The target is a DUF2249 domain-containing protein: MAQENIELSEKPGDSGCACGHHHVEFPELDVQQIPGEVRHATIFGALEAIQPGRGLIIRTTHDPIPLLQQLGQRHPGKYNMEYLERGPQQWRIQFTLA

The starting antibody Fv, numbered sequentially along each chain, is: VH: EVQLVESGGGLVQPGGSLRLSCAASGFTSSSYLYHWVRQAPGKGLEWVASIHDHGDYTYYADSVKGRFTISADTSKNTAYLQMNSLRAEDTAVYYCARLGPKPFLYWGQGTLVTVSS VL: DIQMTQSPSSLSASVGDRVTITCRASQRLLFPNSVAWYQQKPGKAPKLLIYSVKTLASGVPSRFSGSRSGTDFTLTISSLQPEDFATYYCQQDNVGPPWTFGQGTKVEIK

The predicted pose of the binder on its target:
Amino acid sequence: MAQENIELSEKPGDSGCACGHHHVEFPELDVQQIPGEVRHATIFGALEAIQPGRGLIIRTTHDPIPLLQQLGQRHPGKYNMEYLERGPQQWRIQFTLA
Amino acid sequence: EVQLVESGGGLVQPGGSLRLSCAASGFTSSSYLYHWVRQAPGKGLEWVASIHDHGDYTYYADSVKGRFTISADTSKNTAYLQMNSLRAEDTAVYYCARLGPKPFLYWGQGTLVTVSS
Amino acid sequence: DIQMTQSPSSLSASVGDRVTITCRASQRLLFPNSVAWYQQKPGKAPKLLIYSVKTLASGVPSRFSGSRSGTDFTLTISSLQPEDFATYYCQQDNVGPPWTFGQGTKVEIK
């Protein structure tokens, strides 16, 4: 199966403090870089790959309410969803396993 | 200082119309997510209508669909609720609420609408 | 549509008491962390206390906490203070409409 070139960006978390505590940054998927023909399948596949204790951030250029409703309806109760950023230039939404 | 100020409430007869305004100040975002929520005397909170993304998305509770219209004016930083064909059960304090770019929800102090013969 | 049912409708309590208010969703939420809690005092607008089930809004004292078990959501005040006598509302804050509120719980001084 051919693999799409999907660019994931990882924000550095709070750099490890002297105390050894770390904030785990989740992979970030830029939805605009996914070809429209495969966008929904790519997003659903990435979300379905989330492991316990891990998560995924989706970045969009508008509030993706229809996509979020479709995801929730496809997997009711499976994910916690949280807006990290609510525009005006970008929306960042975090998903973790419930 | 973030502030929401509602206006336009009053006494109106059944079948009448009113236009509510929600003037926002102190917000640093141009994003629009305004909610109108009402509370009938002695009753709980009921969501009424919402507007998002420069008016591209509007949402209404079933109880007001076809009668109420939500809108916003970016240049005035103001949301509006046009209420037509008012009924006695529309009597309530109407609150405007706005979600900013952070996960805070801000509320105005409300404006009273009384629909009575 | 999802209905949010609060219990009790009212309660009487003394300063220092632990208070628990429950909100039940009529069905599983699409995203189970999509619940907020509001405090409202007479003649005032509601004030956000908790969002995402358990995250305290800015400036809310740590005596307030929230939790979920299945479709039951709980607001707890660990030691009631005089300023906490108010009506509390849960809300399902799911993606898209309707954003349904519970009917409210009035907390009164005993």
């Amino acid at each position: 199966m051919a693999q799409e070139n999907i660019e994931l960006s990882e924000k550095p978390g709070d750099s490890g403090c002297a105390c050894g505590h770390h904030h785990v940054e989740f992979p970030e998927l830029d939805v605009q870089q996914i070809p429209g023909e495969v966008r929904h399948a790519t997003i659903f596949g990435a979300l379905e790959a989330i492991q316990p204790g891990r998560g995924l951030i989706i970045r969009t250029t508008h509030d993706p309410i229809p996509l979020l409703q479709q995801l929730g309806q496809r997997h009711p109760g499976k994910y916690n969803m949280e807006y990290l950023e609510r525009g005006p230039q970008q929306w960042r939404i975090q998903f973790t396993l419930a | 200082e973030v502030q929401l100020v509602e206006s336009g409430g009053g006494l109106v007869q059944p079948g009448g119309s009113l236009r509510l305004s929600c003037a926002a100040s102190g917000f640093t975002s141009s994003s629009y997510l305004y909610h109108w929520v009402r509370q009938a005397p002695g009753k709980g909170l009921e969501w009424v209508a919402s507007i998002h993304d420069h008016g591209d998305y509007t949402y209404y509770a079933d109880s007001v669909k076809g009668r109420f219209t939500i809108s916003a004016d970016t240049s005035k930083n103001t949301a509006y609720l046009q209420m037509n064909s008012l009924r006695a059960e529309d009597t309530a304090v109407y609150y405007c609420a706005r979600l900013g770019p952070k996960p805070f929800l801000y509320w105005g102090q409300g404006t009273l609408v009384t629909v009575s013969s | 549509d999802i209905q949010m049912t609060q219990s009790p409708s009212s309660l009487s309590a003394s300063v220092g008491d632990r208070v628990t208010i429950t909100c039940r969703a009529s069905q599983r939420l699409l995203f189970p962390n999509s619940v907020a809690w509001y405090q409202q005092k007479p003649g005032k607008a509601p004030k956000l206390l908790i969002y995402s089930v358990k995250t305290l809004a800015s400036g809310v004292p740590s005596r307030f906490s929230g939790s979920r078990s299945g479709t039951d959501f709980t607001l707890t005040i660990s030691s009631l203070q005089p300023e906490d006598f108010a009506t509390y509302y849960c809300q399902q804050d799911n993606v898209g409409p309707p954003w349904t509120f519970g009917q409210g719980t009035k907390v009164e001084i005993k």

All structures and binding effects described here come from computational prediction, not from laboratory measurement.

## Heavy-chain Y57W, light-chain L29F/S52K

Does heavy-chain Y57W with light-chain L29F/S52K compromise recognition of the target? Yes, predicted recognition falls far below that of the starting design, which remains the reference, meaning the best design so far. Heavy-chain W57 rests against target P66, but light-chain position 29 loses its backbone hydrogen bond with target G77, and heavy-chain H52 stops packing against target D63. These losses may outweigh the gain, though no single substitution can be blamed.

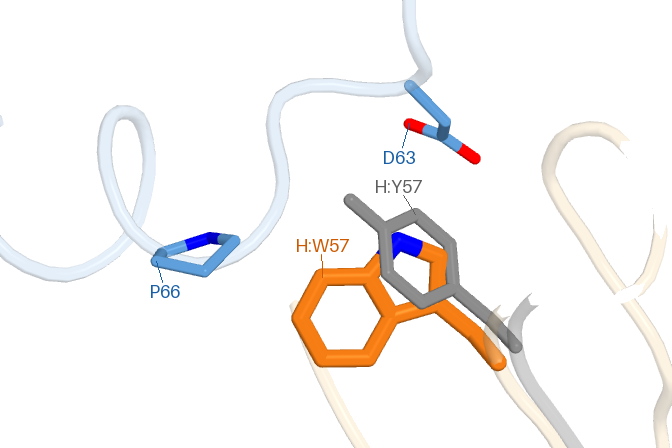
Heavy-chain Y57W near target D63 and P66, with the old binder overlaid on the new pose (old side chain gray, new orange, target residues blue). Throughout, dashed lines are the polar contacts of just the one model drawn; some don't hold up in repeat predictions, and the text doesn't count them.

## Light-chain R28Y/L30P/F31S

With light-chain R28Y/L30P/F31S, does the binder become less sticky toward the target? Yes, it is predicted to be much less sticky. In the reference, light-chain F31 nestles among target L68, G72, Y79, M81 and F95. Serine is probably too small and polar for this hydrophobic pocket, and proline at light-chain 30 cannot donate a backbone hydrogen bond. The variant cannot be placed reliably, so these explanations are tentative.

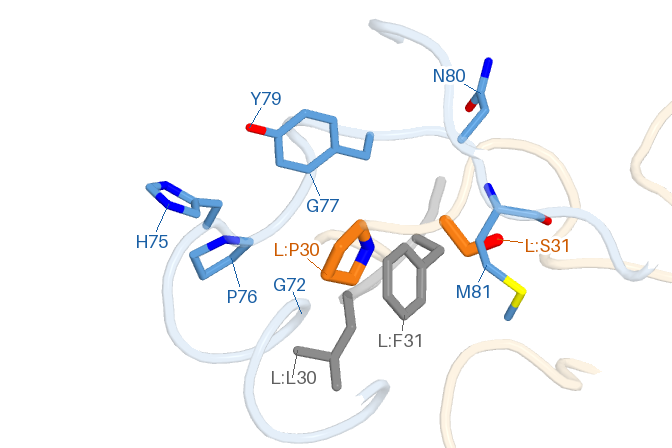
Light-chain L30P/F31S overlaid on the reference pose, near target G72, G77, Y79 and M81.

## Heavy-chain L99A

What is the expected binding outcome of heavy-chain L99A? Probably diminished binding. Leucine in this CDR-H3 position leans against target R86, while alanine keeps no stable contact, presumably because it is too short to reach.

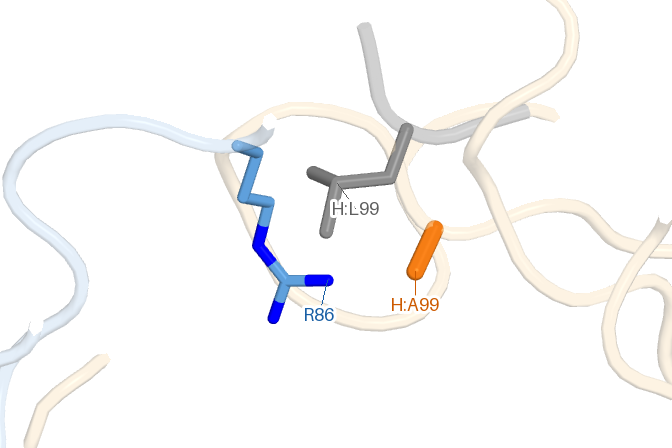
Heavy-chain L99A beside target R86.

## Heavy-chain Y59R

Does heavy-chain Y59R compromise recognition? Yes, predicted recognition weakens. The CDR-H2 tyrosine only grazes target I65, and arginine finds no lasting partner. A charge may be unwelcome beside that nonpolar residue, but so small a contact change does not fully explain the result.

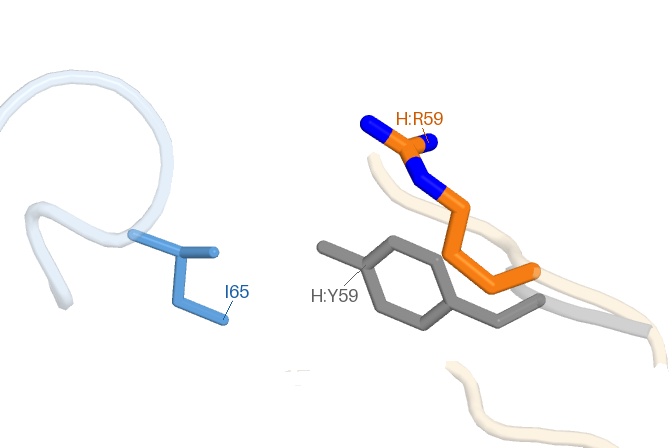
Heavy-chain Y59R beside target I65.

## Heavy-chain S29P, light-chain L30V/P32A

Is the binder less sticky with heavy-chain S29P and light-chain L30V/P32A? No, it is modelled as about equally sticky, and the reference stands. Light-chain A32 trades packing against target G77 and A98 for a backbone hydrogen bond with target Y79, while the shorter light-chain V30 no longer reaches target Q73. The pose shifts, and other packing against target G72 and Q69 is lost, so gains and losses may cancel.

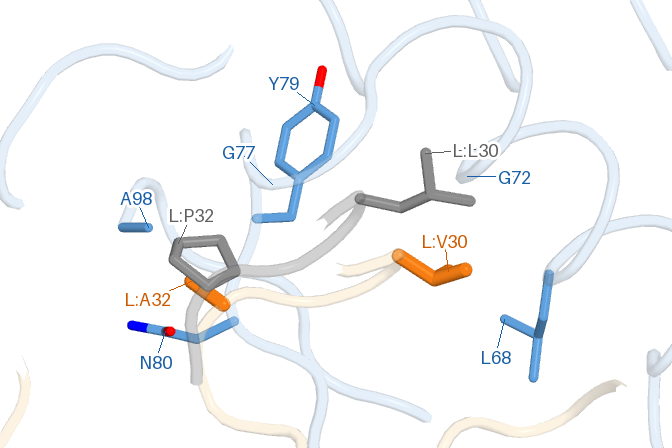
Light-chain L30V/P32A near target G72, G77, Y79 and A98, with the old binder overlaid on the new pose.

## Light-chain N33M

What should light-chain N33M do to binding? It is expected to diminish it greatly. Methionine still lies against target N80, but lacks the amide with which asparagine hydrogen-bonds to the backbone of target M81. Light-chain F31 and P32 also lose contact with target F95 and A98, respectively, suggesting that this bond helps seat CDR-L1.

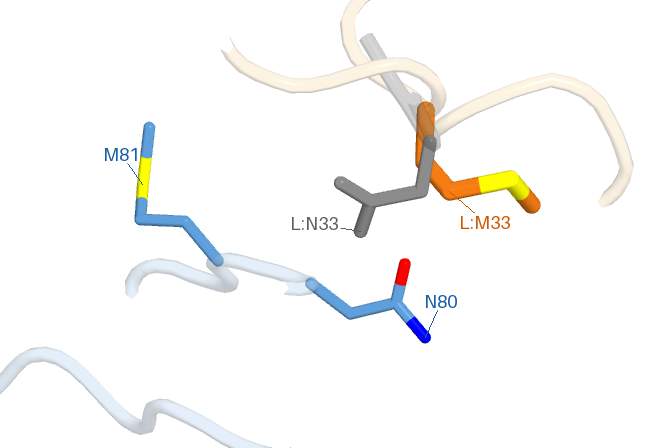
Light-chain N33M beside target N80 and M81.

## Heavy-chain S29D, light-chain L30T/N33I

Does recognition suffer with heavy-chain S29D and light-chain L30T/N33I? Yes, the predicted loss is large. No dependable pose emerges, so the new contacts are unknown. Isoleucine, like methionine, cannot reproduce asparagine's bond to target M81, and threonine offers less nonpolar surface than leucine to target G72 and Q73. Either change could contribute.

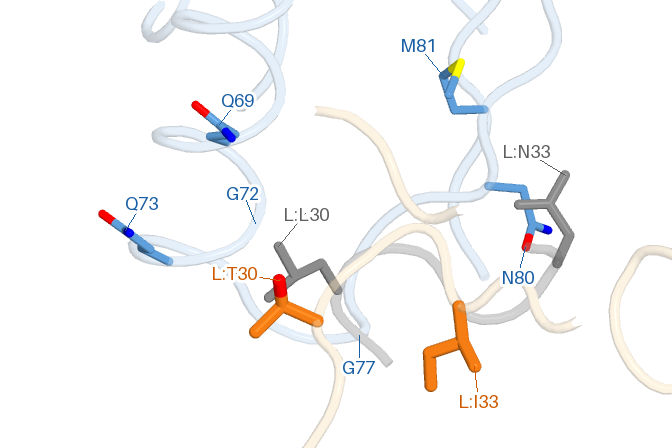
Light-chain L30T/N33I near target G72, Q73, N80 and M81.

## Heavy-chain S30L, light-chain L29E/F31W

Does the binder lose stickiness with heavy-chain S30L and light-chain L29E/F31W? Yes, it is computed to be far less sticky. Light-chain E29 keeps the backbone bond with target G77, and light-chain W31 occupies the hydrophobic pocket, even reaching target L71. However, light-chain P32 and V95 stop packing against target A98 and Q69, respectively. The larger ring may disturb the surrounding fit, but its effect is not isolated.

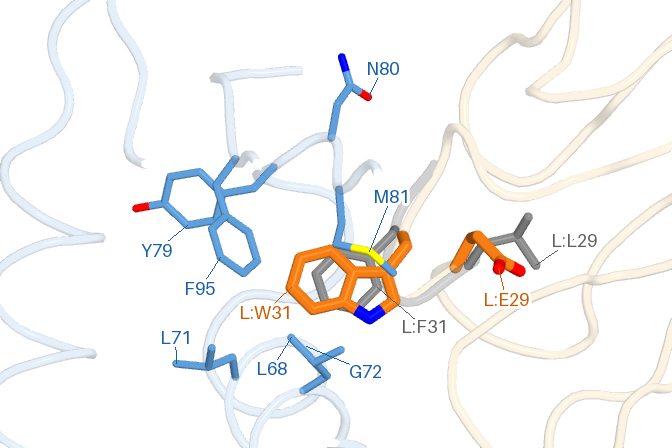
Light-chain L29E/F31W with target L68, L71, Y79, M81 and F95.

## Heavy-chain S29F/H52Y, light-chain L30F

What is the expected outcome of heavy-chain S29F/H52Y with light-chain L30F? Probably weaker binding. Heavy-chain F29 settles against target P88, heavy-chain Y52 retains the hydrogen bond to target D63 while reaching target I65, and light-chain F30 preserves leucine's contacts. These contacts do not account for the decline.

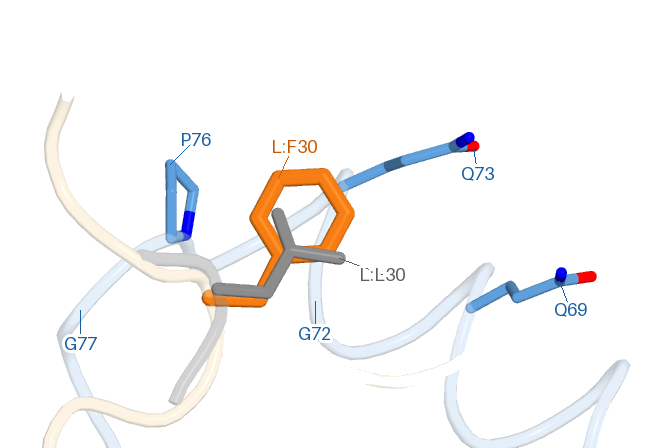
Light-chain L30F near target G72, Q73 and G77.

## Heavy-chain S31D

Does heavy-chain S31D impair recognition? No, predicted recognition is essentially unaffected, and the substitution is not kept. Serine brushes target R86, whereas aspartate lies against target W91. A carboxylate may gain little from an aromatic neighbour.

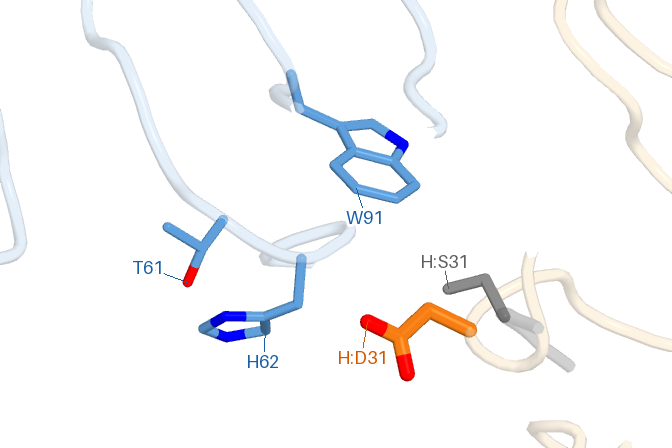
Heavy-chain S31D near target T61, H62 and W91, with the old binder overlaid on the new pose.

## Light-chain L30D/F31D/V95P

With light-chain L30D/F31D/V95P, does the binder become less sticky? Yes, predicted stickiness drops sharply. In the reference, all three side chains cover the target helix running from I65 to Q73, and the backbone of light-chain V95 hydrogen-bonds to target Q69. Burying aspartates here is likely costly, and proline may disrupt that bond, but the variant's pose is too uncertain to tell.

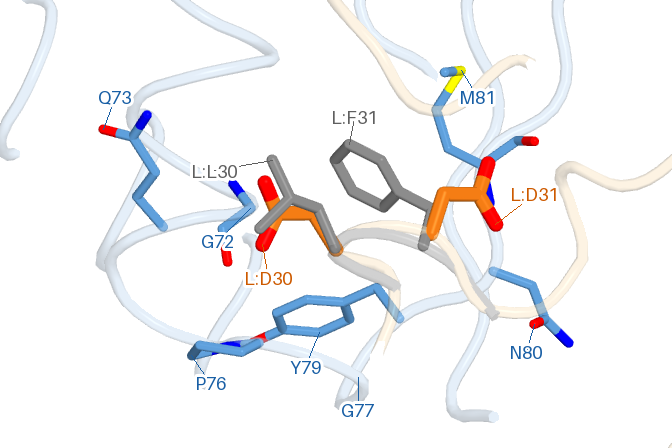
Light-chain L30D/F31D overlaid on the reference pose, near target G72, Q73, Y79 and M81.

## Light-chain P32A

What binding outcome is expected from light-chain P32A alone? Probably improved binding, and this variant becomes the reference. Alanine gives up target A98 but stays against target G77 and gains a backbone hydrogen bond with target Y79. Unlike proline, it has a backbone NH, which plausibly lets the loop pair with the target strand. The accompanying substitutions may have masked this benefit earlier.

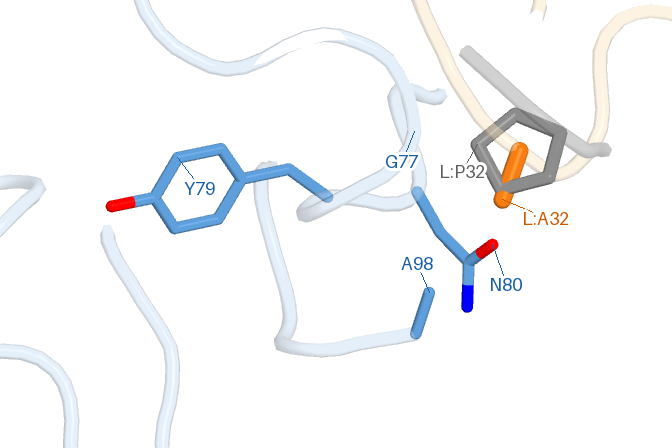
Light-chain P32A with target G77, Y79, N80 and A98.

## Heavy-chain L99Y

Does adding heavy-chain L99Y compromise recognition? No, modelled recognition is about the same, and leucine stays. Tyrosine packs against target R86 as leucine does. Given the decline with alanine, this position seems to need enough bulk to reach the arginine, with no extra reward for a ring.

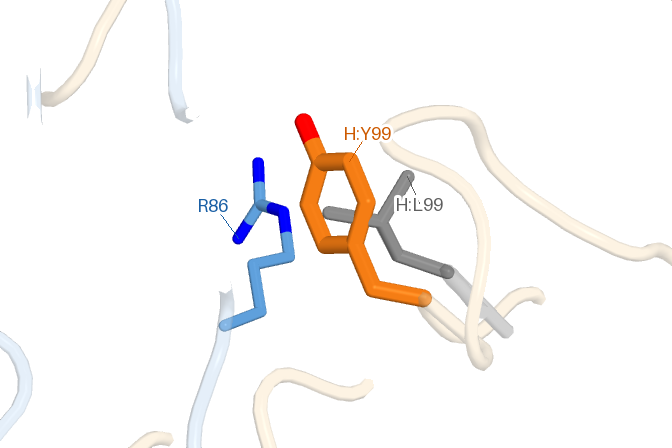
Heavy-chain L99Y beside target R86.

## Heavy-chain L99Q, light-chain R28Q/N33F

Is the binder less sticky with heavy-chain L99Q and light-chain R28Q/N33F? Yes, much less so in the prediction. Light-chain F33 touches target N80 but loses the bond to target M81, and heavy-chain Q99 only skims target R86. The pose shifts, and new CDR-H1 contacts with target R86 and G87 apparently fail to compensate. This fits a need for light-chain N33, although the other substitutions may share the blame.

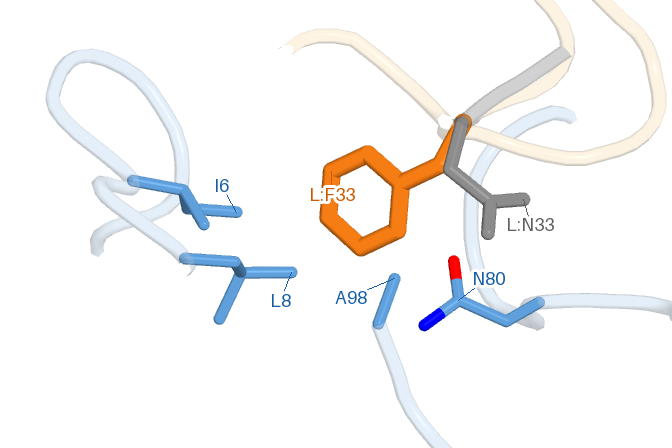
Light-chain N33F near target I6, L8, N80 and A98, with the old binder overlaid on the new pose.

## Heavy-chain D56G

What is heavy-chain D56G expected to do? Binding is probably unchanged, so aspartate is retained. Neither residue holds a stable contact with the target. Nearby, heavy-chain H54 gains packing against target H62, with no evident benefit.

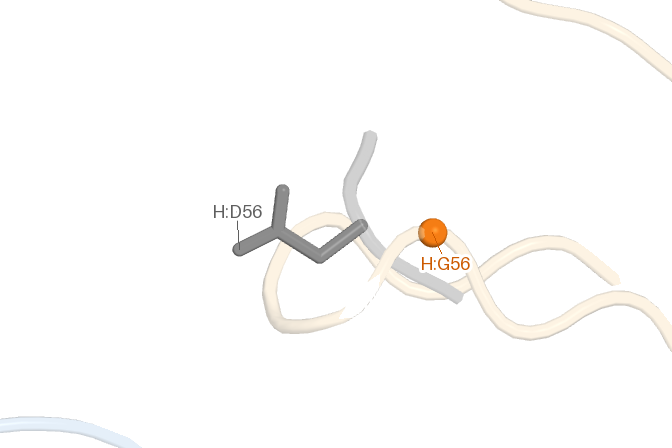
Heavy-chain D56G, with no target residue close enough to draw.

## Heavy-chain L33F/Y57L, light-chain T55R

Does heavy-chain L33F/Y57L with light-chain T55R compromise recognition? No, predicted recognition improves, making this variant the reference. The pose shifts and two previously idle positions engage: heavy-chain F33 meets target I65, and light-chain R55 forms a salt bridge with target E82. Heavy-chain L57 covers target I65 as well as P66, which tyrosine already touched. Both hydrophobic coverage and charge pairing plausibly help, but their shares cannot be separated.

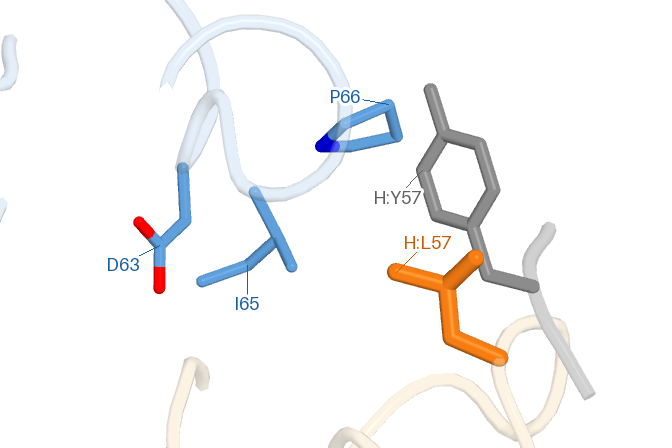
Heavy-chain Y57L with target D63, I65 and P66.

## What this target wants

The best design overall carries heavy-chain L33F/Y57L and light-chain P32A/T55R, and is predicted to bind far better than the start: VH: EVQLVESGGGLVQPGGSLRLSCAASGFTSSSYFYHWVRQAPGKGLEWVASIHDHGDLTYYADSVKGRFTISADTSKNTAYLQMNSLRAEDTAVYYCARLGPKPFLYWGQGTLVTVSS VL: DIQMTQSPSSLSASVGDRVTITCRASQRLLFANSVAWYQQKPGKAPKLLIYSVKRLASGVPSRFSGSRSGTDFTLTISSLQPEDFATYYCQQDNVGPPWTFGQGTKVEIK

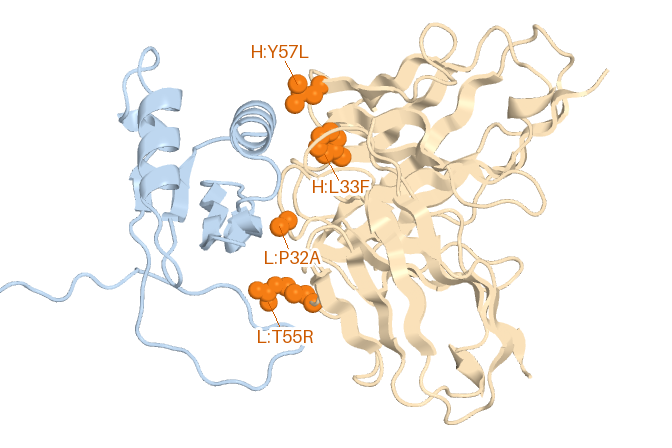
The whole final complex, with the target pale blue, the binder pale orange and side chains that differ from the start as orange spheres.

The predictions favor a CDR-L1 that combines hydrophobic packing with hydrogen bonds to the target's backbone. On the light chain, this means phenylalanine at 31 for the pocket between helix and strands, leucine at 30 against the helix, alanine at 32 to pair with target Y79, and asparagine at 33 to bond with target M81. The backbones of light-chain 29 and 30 hold target G77, while the nonpolar light-chain V95 meets target L68 and Q69.

On the heavy chain, they favor keeping H52 bonded to target D63, a sizeable side chain at 99 against target R86, and Y59, which hydrogen-bonds to target Q69 in the final design. Hydrophobic residues at heavy-chain 33 and 57 around target I65 are favored as a set with arginine at light-chain 55 opposite target E82.

The predictions argue against removing the light-chain N33 amide, trimming heavy-chain 99 to alanine or putting arginine at heavy-chain 59. Polar residues or proline at light-chain 30, and replacements for light-chain F31, also look risky, though these appear only in combinations. Extra bulk and added contacts do not by themselves ensure better predicted binding.